Changing a nanobody against an ABM domain protein

The target is an ABM domain-containing protein from Porphyromonadaceae, possibly one domain of a longer chain. The site is a mostly helical surface with a neighbouring strand.

Target sequence: MIRINVALRVKLENKEKLIEVLRELAVKSRQENGCIGYDIFSNMMEPDRLEIIETWANADVLETHRNTEHFIRLVPQMIALSEEKTTDKFTYEVI

Starting nanobody (VHH): QVQLQESGGGLVQAGGSLRLSCAVSGSLSSIYALGWYRQAPGKQREFVASIISSGTTFYRDSVKGRFTISRDNAKNTVYLQMNSLKPEDTAVYYCNALQLDDDIWADPEVYWGQGTQVTVSS

Predicted starting complex, target first:
Amino acid sequence: MIRINVALRVKLENKEKLIEVLRELAVKSRQENGCIGYDIFSNMMEPDRLEIIETWANADVLETHRNTEHFIRLVPQMIALSEEKTTDKFTYEVI
Amino acid sequence: QVQLQESGGGLVQAGGSLRLSCAVSGSLSSIYALGWYRQAPGKQREFVASIISSGTTFYRDSVKGRFTISRDNAKNTVYLQMNSLKPEDTAVYYCNALQLDDDIWADPEVYWGQGTQVTVSS
């Protein structure tokens, strides 16, 4: 399984718009075959920080995800609304 | 690494047409999608159209049937043909490139042009 953590920083004036983009991205991504989880988090300690936590079954489904209409349309909007973006990617198995 | 330069904006009457061009230069390998977004004053940037490497196109519903995205690989240029223009199409139009490396572990990279103004008068 693959885990992707995307940390975003946003100007508070843009936070609602960014959440709208992330909500649509999450709803559509959860419908994809091999999407195990796709969740949006607001940081309790840092109100200008959001996190996307993604879980994908394998590399093939992640490649398919990168080619979807919603990825191509929404990821550029997400980046345009964000001040900072960092990404961590892990392979793992449940133990 | 990717540079985008829009042209073809201007003032046009409602019902008229414009063709936007975007010249793409720099590191052109791994560009997966080219597209157009727009931003009206006081609004967030919104998706208009995209064309991916296979030639498949996507459109915002409100422009479907009026706008056509295309690319000329020989000229490294993407076009937006805008027909039946309405006052609500008035915005700065931005060219966009989405770069996806073959390595799925690499982050997607997004590049923007500086924009070209389209003004549609009633």

Residues are numbered sequentially along each chain, not by an antibody scheme. All structures and binding outcomes here are computer predictions, not measurements. Each step alters the best design so far, called the reference, which stays in place unless beaten.

1. With leucine in place of Phe58 and valine in place of Asp107, predicted affinity is much lower than the starting reference's. In CDR3, Asp107 forms a salt bridge with target Lys89; valine instead lies against target Val6, Ile79 and Lys85. In CDR2, Leu58 keeps target Glu69 and adds Ile72. The lost charge pairing may matter, but the two changes cannot be separated.

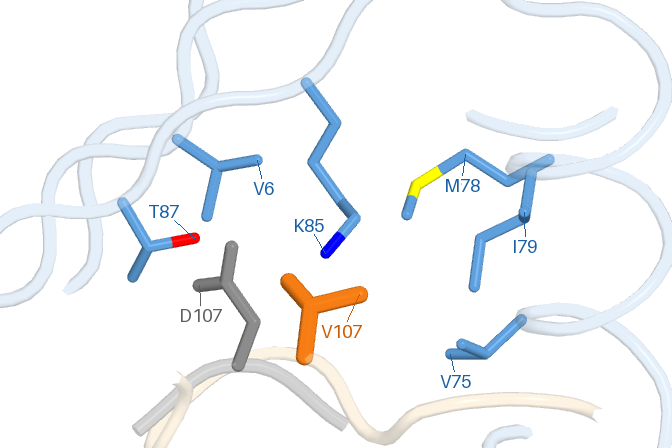
Valine in place of Asp107 near target Val6, Ile79 and Lys85, with the old binder overlaid on the new pose (old side chain gray, new orange, target blue). Here and below, any dashes link polar atoms that lie close in one sampled model; the description keeps to bonds found in a majority of the models.

2. Change: glycine in place of Leu98. Predicted hold on the target: much looser. This CDR3 leucine rests on target Phe71 and Ile72, and glycine has no side chain to cover that hydrophobic patch. Binder Tyr32 also loses its hydrogen bond to target Asn67, so the disturbance appears to spread.

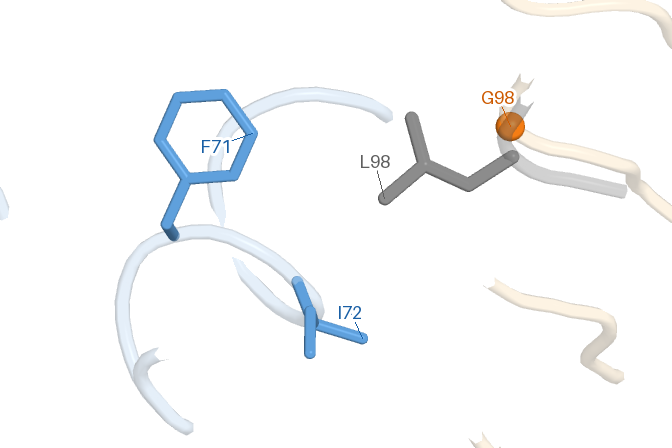
Glycine in place of Leu98, with target Phe71 and Ile72.

3. Computed affinity with asparagine in place of Leu98 and valine in place of Ala106 turns out lower. Asn98 gives up target Phe71 and Ile72 and only grazes Pro76; a polar amide is probably a poor partner for this surface. Val106 loses the backbone hydrogen bond to target Lys89, so either change could be responsible.

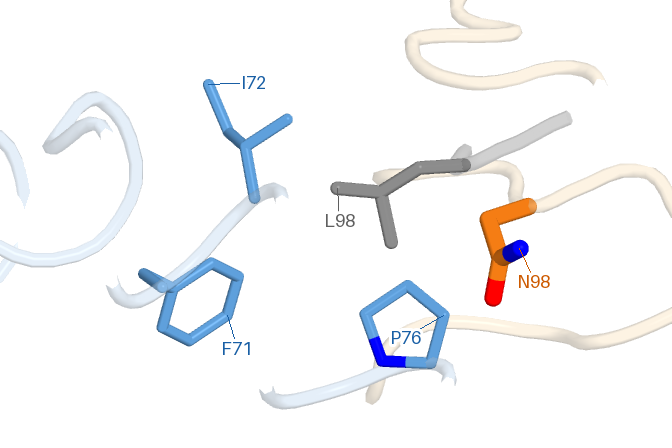
Asparagine in place of Leu98, with target Phe71, Ile72 and Pro76.

4. The predicted effect of threonine in place of Val110 is stronger binding. Both sit against target Pro76 and Ile79, so the contacts do not explain the gain. Threonine keeps valine's branched shape while swapping a methyl for a hydroxyl, which might suit a partly exposed CDR3 position. This becomes the reference.

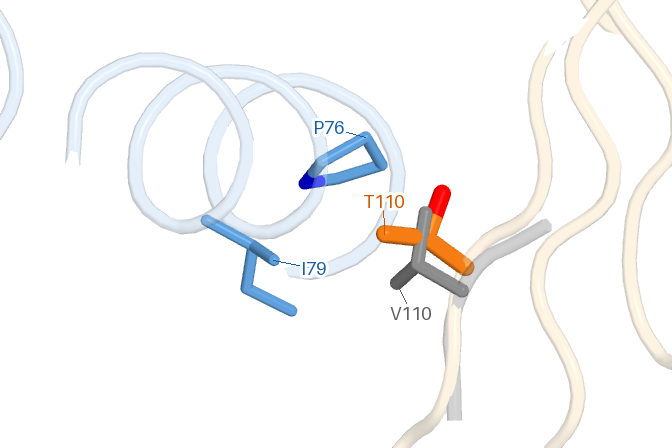
Threonine in place of Val110, with target Pro76 and Ile79.

5. For glycine in place of Leu100, the predicted binding outlook is negative. Leucine lies against target Arg66 and Phe71, whereas glycine makes no lasting contact. Neighbouring binder Asp101 also loses its backbone hydrogen bond to Arg66. The leucine plausibly both covers the helix and steadies this part of CDR3.

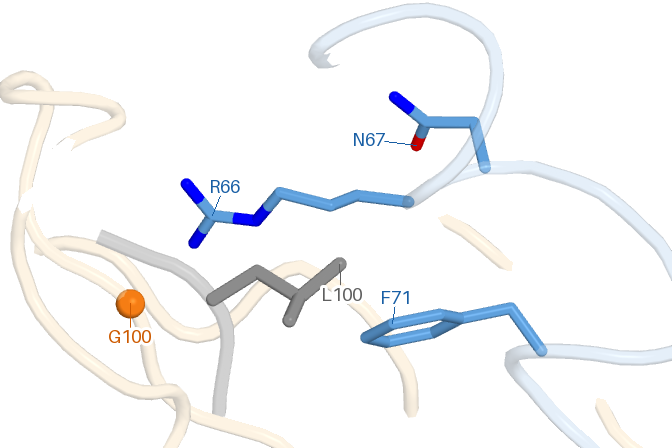
Glycine in place of Leu100, with target Arg66, Asn67 and Phe71.

6. Judged against the reference, histidine in place of Tyr32 with tyrosine in place of Phe58 gives a firmer modelled hold. In CDR1, His32 keeps the hydrogen bond to target Asn67 and adds one to the backbone of Arg66. Tyr58 extends from target Glu69 onto Thr68 and Ile72, and bonds to the Asn67 backbone, presumably through its new hydroxyl. The credit belongs to the pair, and both enter the reference.

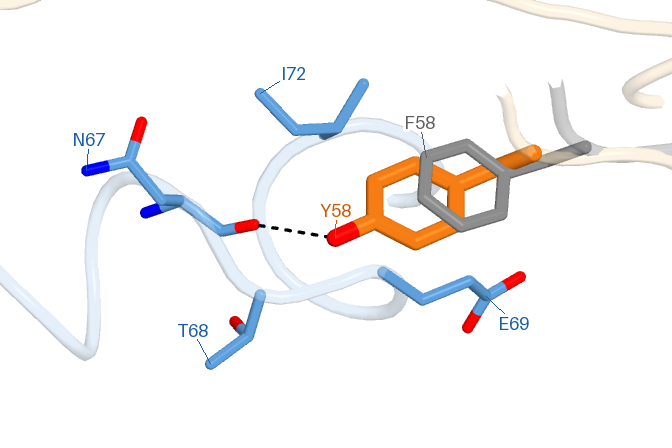
Tyrosine in place of Phe58, with target Asn67, Thr68, Glu69 and Ile72.

7. With methionine in place of Ile104 and isoleucine in place of Thr110, affinity is predicted to be lower. Met104 keeps target Leu62 and the backbone bond to Arg66, but trades side-chain contact with Glu63 and Arg66 for Ile2 and Ala59. Ile110 adds target Pro76 to Ile79, while binder Trp112 leaves target Ala80. Losing the favourable threonine may contribute.

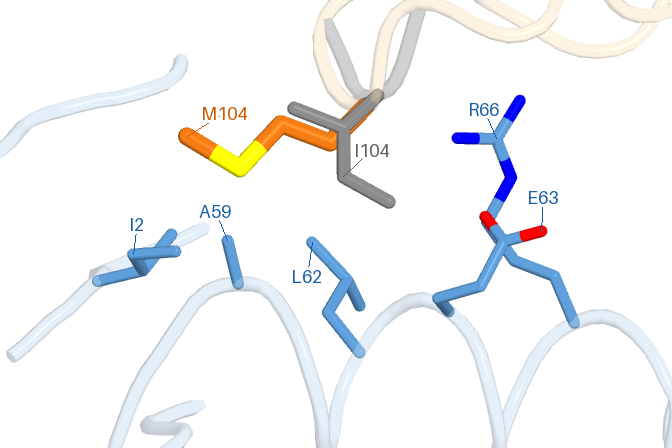
Methionine in place of Ile104, with target Ile2, Ala59, Leu62, Glu63 and Arg66.

8. Change: leucine in place of His32 and valine in place of Tyr58. Expected hold: much looser. Neither new side chain can hydrogen-bond, and the bonds from these positions to target Arg66 and Asn67 disappear. Leu32 touches only target Ile72, and Val58 only Glu69. Hydrophobic contact seems a poor substitute for this polar network.

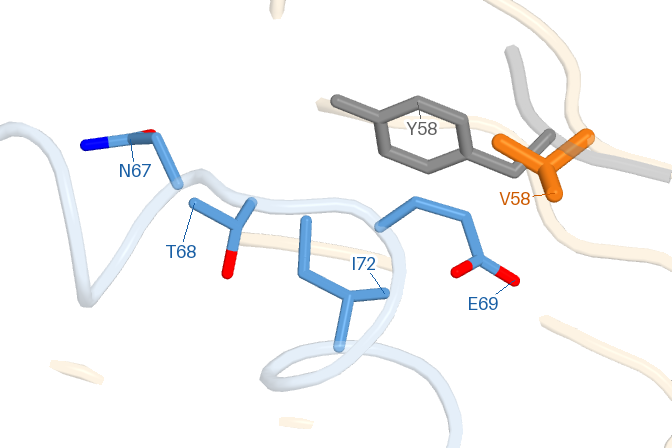
Valine in place of Tyr58, with target Asn67, Thr68, Glu69 and Ile72.

9. Predicted affinity with proline in place of Asp103 and phenylalanine in place of Trp105 comes out about the same. Both CDR3 positions keep their backbone hydrogen bonds, to target Arg66 and Lys89 respectively. Phe105 loses tryptophan's packing against target Ile2, Lys89 and Thr91, suggesting that the main chain matters more here than the large ring. Neither change is kept.

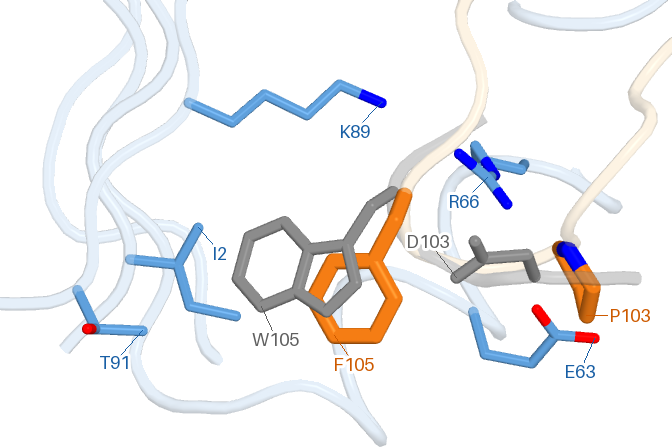
Phenylalanine in place of Trp105 and proline in place of Asp103, with target Ile2, Arg66, Lys89 and Thr91.

10. The modelled effect of serine in place of His32 is much weaker binding. Serine is polar but apparently too short to reach target Arg66 and Asn67, and it makes no stable contact. Binder Leu-like neighbour Ile52 and Tyr58 also lose Asn67. Made alone, this change suggests that His32 supports the surrounding contacts as well as its own.

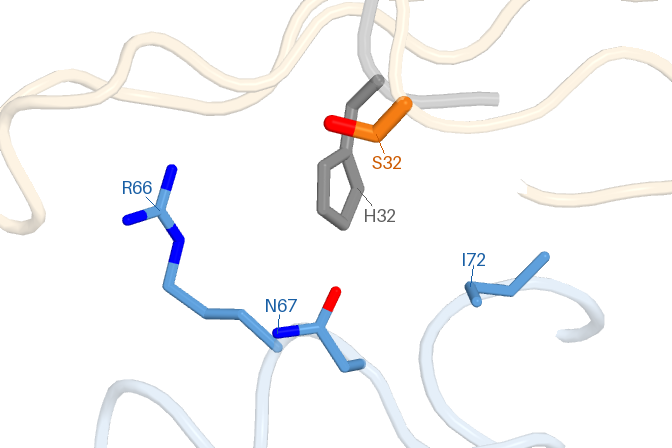
Serine in place of His32, with target Arg66, Asn67 and Ile72.

11. For asparagine in place of Tyr58, the computed outlook is negative. Asn58 retains only target Glu69, losing Thr68, Ile72 and the bond to the Asn67 backbone. Binder Tyr37, in the framework, also loses its bond to the backbone of target Ile72. A small polar side chain probably cannot cover enough surface here.

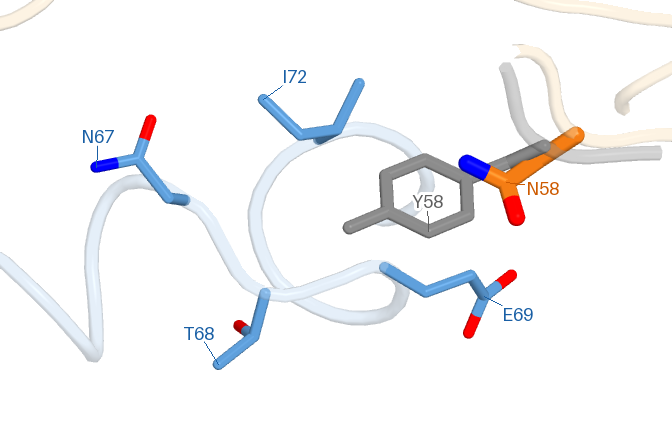
Asparagine in place of Tyr58, with target Asn67, Thr68, Glu69 and Ile72.

12. Against the reference, serine in place of Asp102 leaves the predicted hold essentially unchanged. The aspartate has no persistent target contact and serine merely brushes target Arg66, so this CDR3 charge seems dispensable. The reference keeps Asp102.

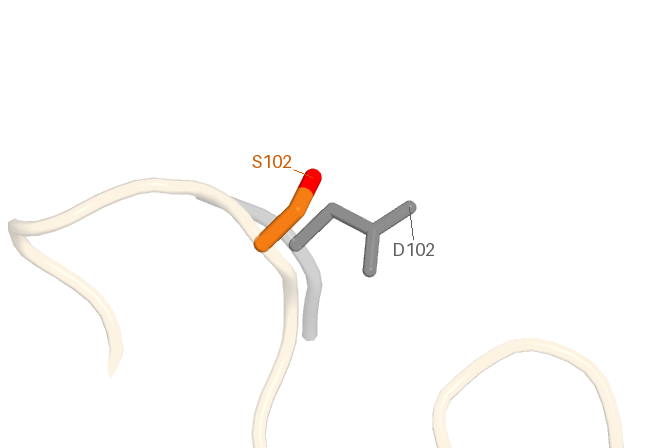
Serine in place of Asp102, with no target residue close enough to be drawn.

13. With phenylalanine in place of Leu98 and glutamate in place of Asp103, modelled affinity is lower. Phe98 spreads from target Phe71 onto Ile72, Val75 and Pro76, yet binder positions 103 and 104 both lose backbone bonds to target Arg66. The ring may displace the loop, or glutamate may be at fault; either way, broader contact does not guarantee a gain.

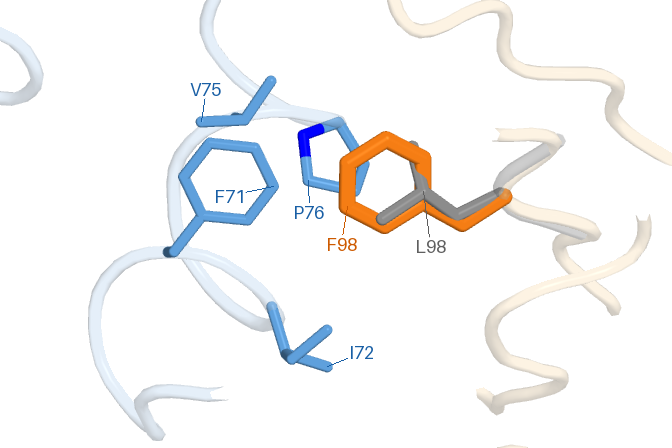
Phenylalanine in place of Leu98, with target Phe71, Ile72, Val75 and Pro76.

14. Change: alanine in place of Ser50 and glutamate in place of Asp107. Predicted hold: about the same. Position 50, in CDR2, hardly reaches target Ile72 either way. Glu107 preserves aspartate's hydrogen bond to target Thr87 and salt bridge to Lys89, and adds a bridge to Lys85. Exposed salt bridges often yield little because water competes for the charges. Neither change is kept.

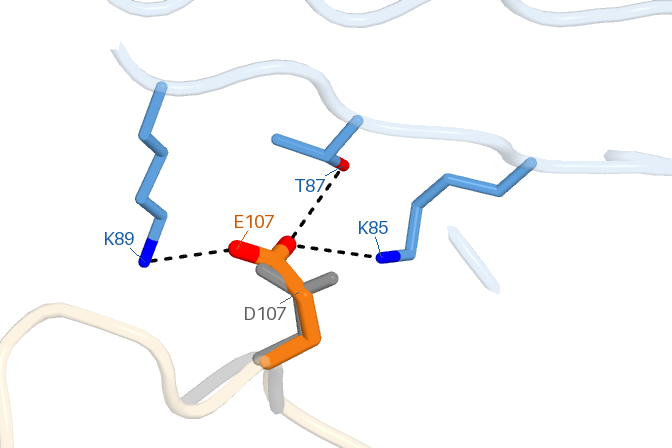
Glutamate in place of Asp107, with target Lys85, Thr87 and Lys89.

15. Computed affinity with asparagine in place of His32 and tyrosine in place of Asp107 turns out much lower. Asn32 fails to replace histidine's bonds to target Arg66 and Asn67. Tyr107 lies against target Ile79, Lys85 and Thr87, but loses the Thr87 hydrogen bond and Lys89 salt bridge. Given step 10, losing histidine could account for much of the drop.

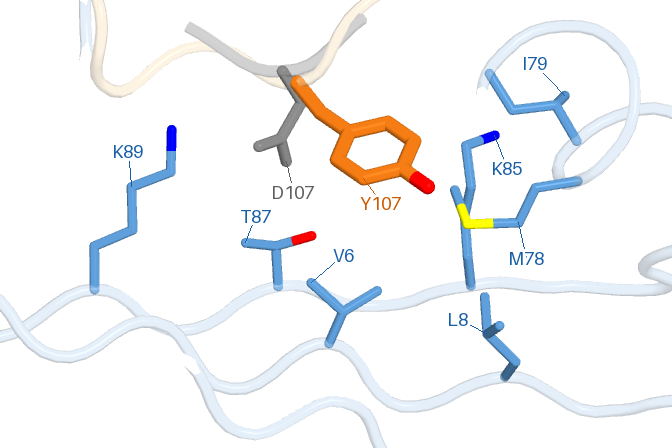
Tyrosine in place of Asp107, with target Ile79, Lys85, Thr87 and Lys89.

16. The predicted effect of isoleucine in place of Ala33 and phenylalanine in place of Tyr58 is much weaker binding. Ile33 touches target Ile72, as alanine does. Phe58 keeps target Glu69 and Ile72 but loses Thr68 and the Asn67 bond, while binder His32 and Asp103 lose bonds to target Arg66. Extra bulk beside His32 may disturb CDR1, though this pair cannot establish that.

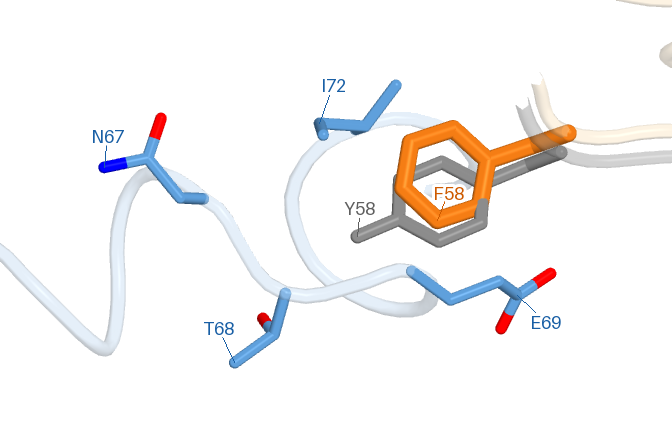
Phenylalanine in place of Tyr58, with target Asn67, Thr68, Glu69 and Ile72.

17. For phenylalanine in place of Tyr58 and asparagine in place of Asp107, the predicted outlook is neutral. Phe58 loses the bond to target Asn67 but still covers Thr68, Glu69 and Ile72. Asn107 replaces the salt bridge to target Lys89 with a hydrogen bond. Neither the hydroxyl nor the charge looks essential, which points to Ile33 as the likelier problem in step 16. The reference stands.

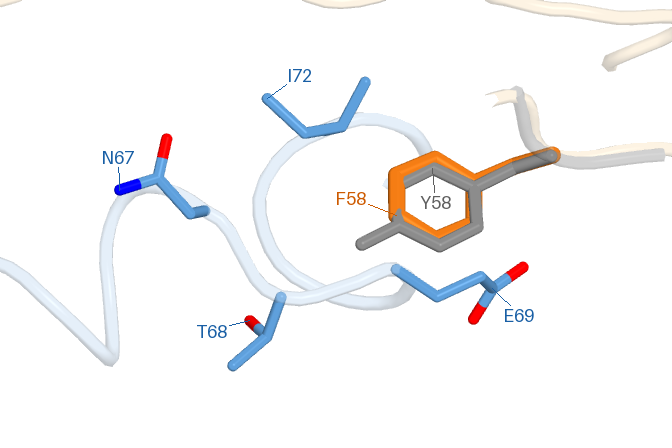
Phenylalanine in place of Tyr58, with target Asn67, Thr68, Glu69 and Ile72.

18. Judged against the reference, leucine in place of Ile52 with leucine in place of Trp105 gives a firmer predicted hold. In CDR2, Leu52 contacts target Asn67 and Ile72 just as isoleucine does. Leu105 drops target Ile2 and Thr91 but keeps its packing and backbone bond with Lys89, and binder Ile104 gains a backbone bond there too. A smaller side chain may let CDR3 settle against the strand, although neither change is isolated. Both enter the reference.

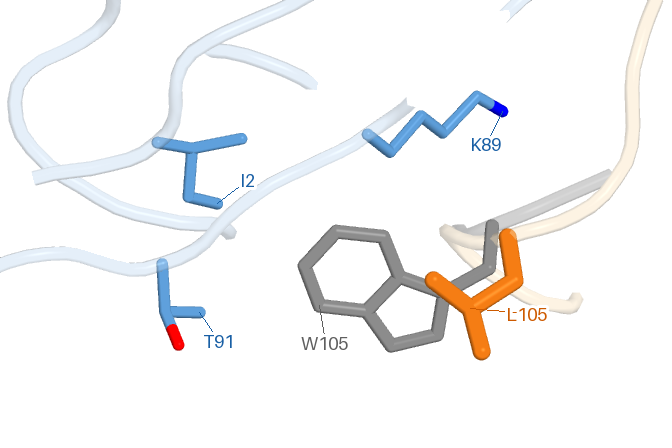
Leucine in place of Trp105, with target Ile2, Lys89 and Thr91.

19. With leucine in place of Tyr58 and asparagine in place of Asp107, expected affinity is about the same. Leu58 loses target Asn67 and Thr68 but keeps Glu69 and Ile72, and Asn107 again hydrogen-bonds to target Lys89. Leucine's tolerance here suggests that losing Asp107 to valine was the costlier change in step 1, though the backgrounds differ. Neither change is kept.

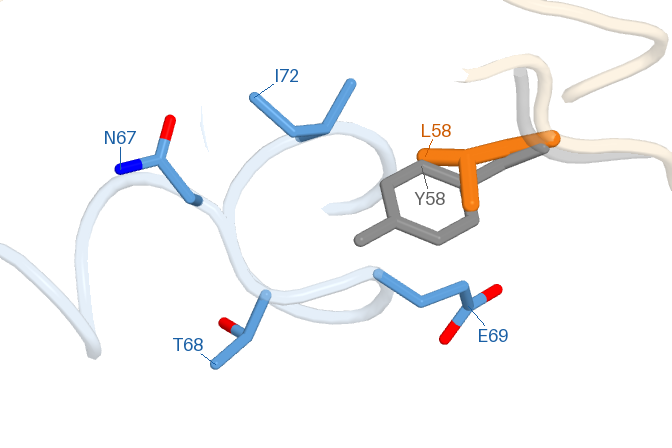
Leucine in place of Tyr58, with target Asn67, Thr68, Glu69 and Ile72.

The best design is the one from step 18, carrying His32, Leu52, Tyr58, Leu105 and Thr110. It is predicted to bind far better than the start, with a confidently modelled interface.

Final sequence: QVQLQESGGGLVQAGGSLRLSCAVSGSLSSIHALGWYRQAPGKQREFVASILSSGTTYYRDSVKGRFTISRDNAKNTVYLQMNSLKPEDTAVYYCNALQLDDDILADPETYWGQGTQVTVSS

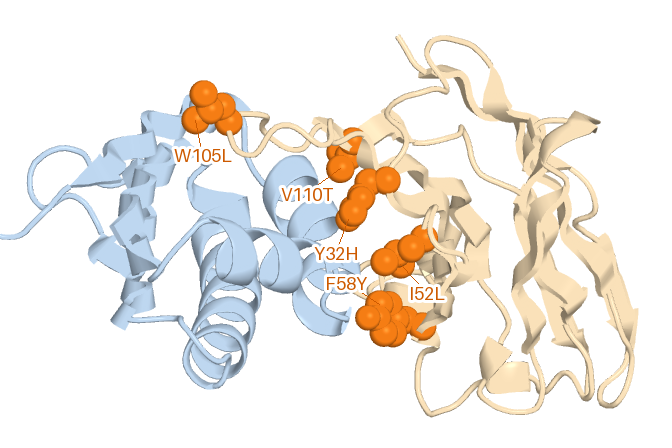
The final complex, with the target pale blue, the binder pale orange and side chains differing from the start as orange spheres.

The predictions favor a binder that combines hydrogen bonds to target Arg66 and Asn67 with hydrophobic cover from Phe71 to Ala80. On the binder, that means histidine at 32, a small neighbour at 33, leucines at 98 and 100, and a side chain at 58 that reaches target Ile72, such as tyrosine, phenylalanine or leucine. Threonine is preferred at 110. Framework Tyr37, Phe47 and Trp112 also cover the helix but are never varied.

They also favor keeping the backbone bonds from binder residues 103 to 106 to target Arg66 and Lys89. Leucine suffices at 105, and position 107 accepts aspartate, glutamate or asparagine as a polar partner for Lys89. The things to avoid are replacing His32 with serine, leucine or asparagine, stripping the side chain from 98 or 100, and putting asparagine at 58. On the weaker evidence of paired changes, extra bulk at 33 or 98 and valine or tyrosine at 107 also look unfavourable.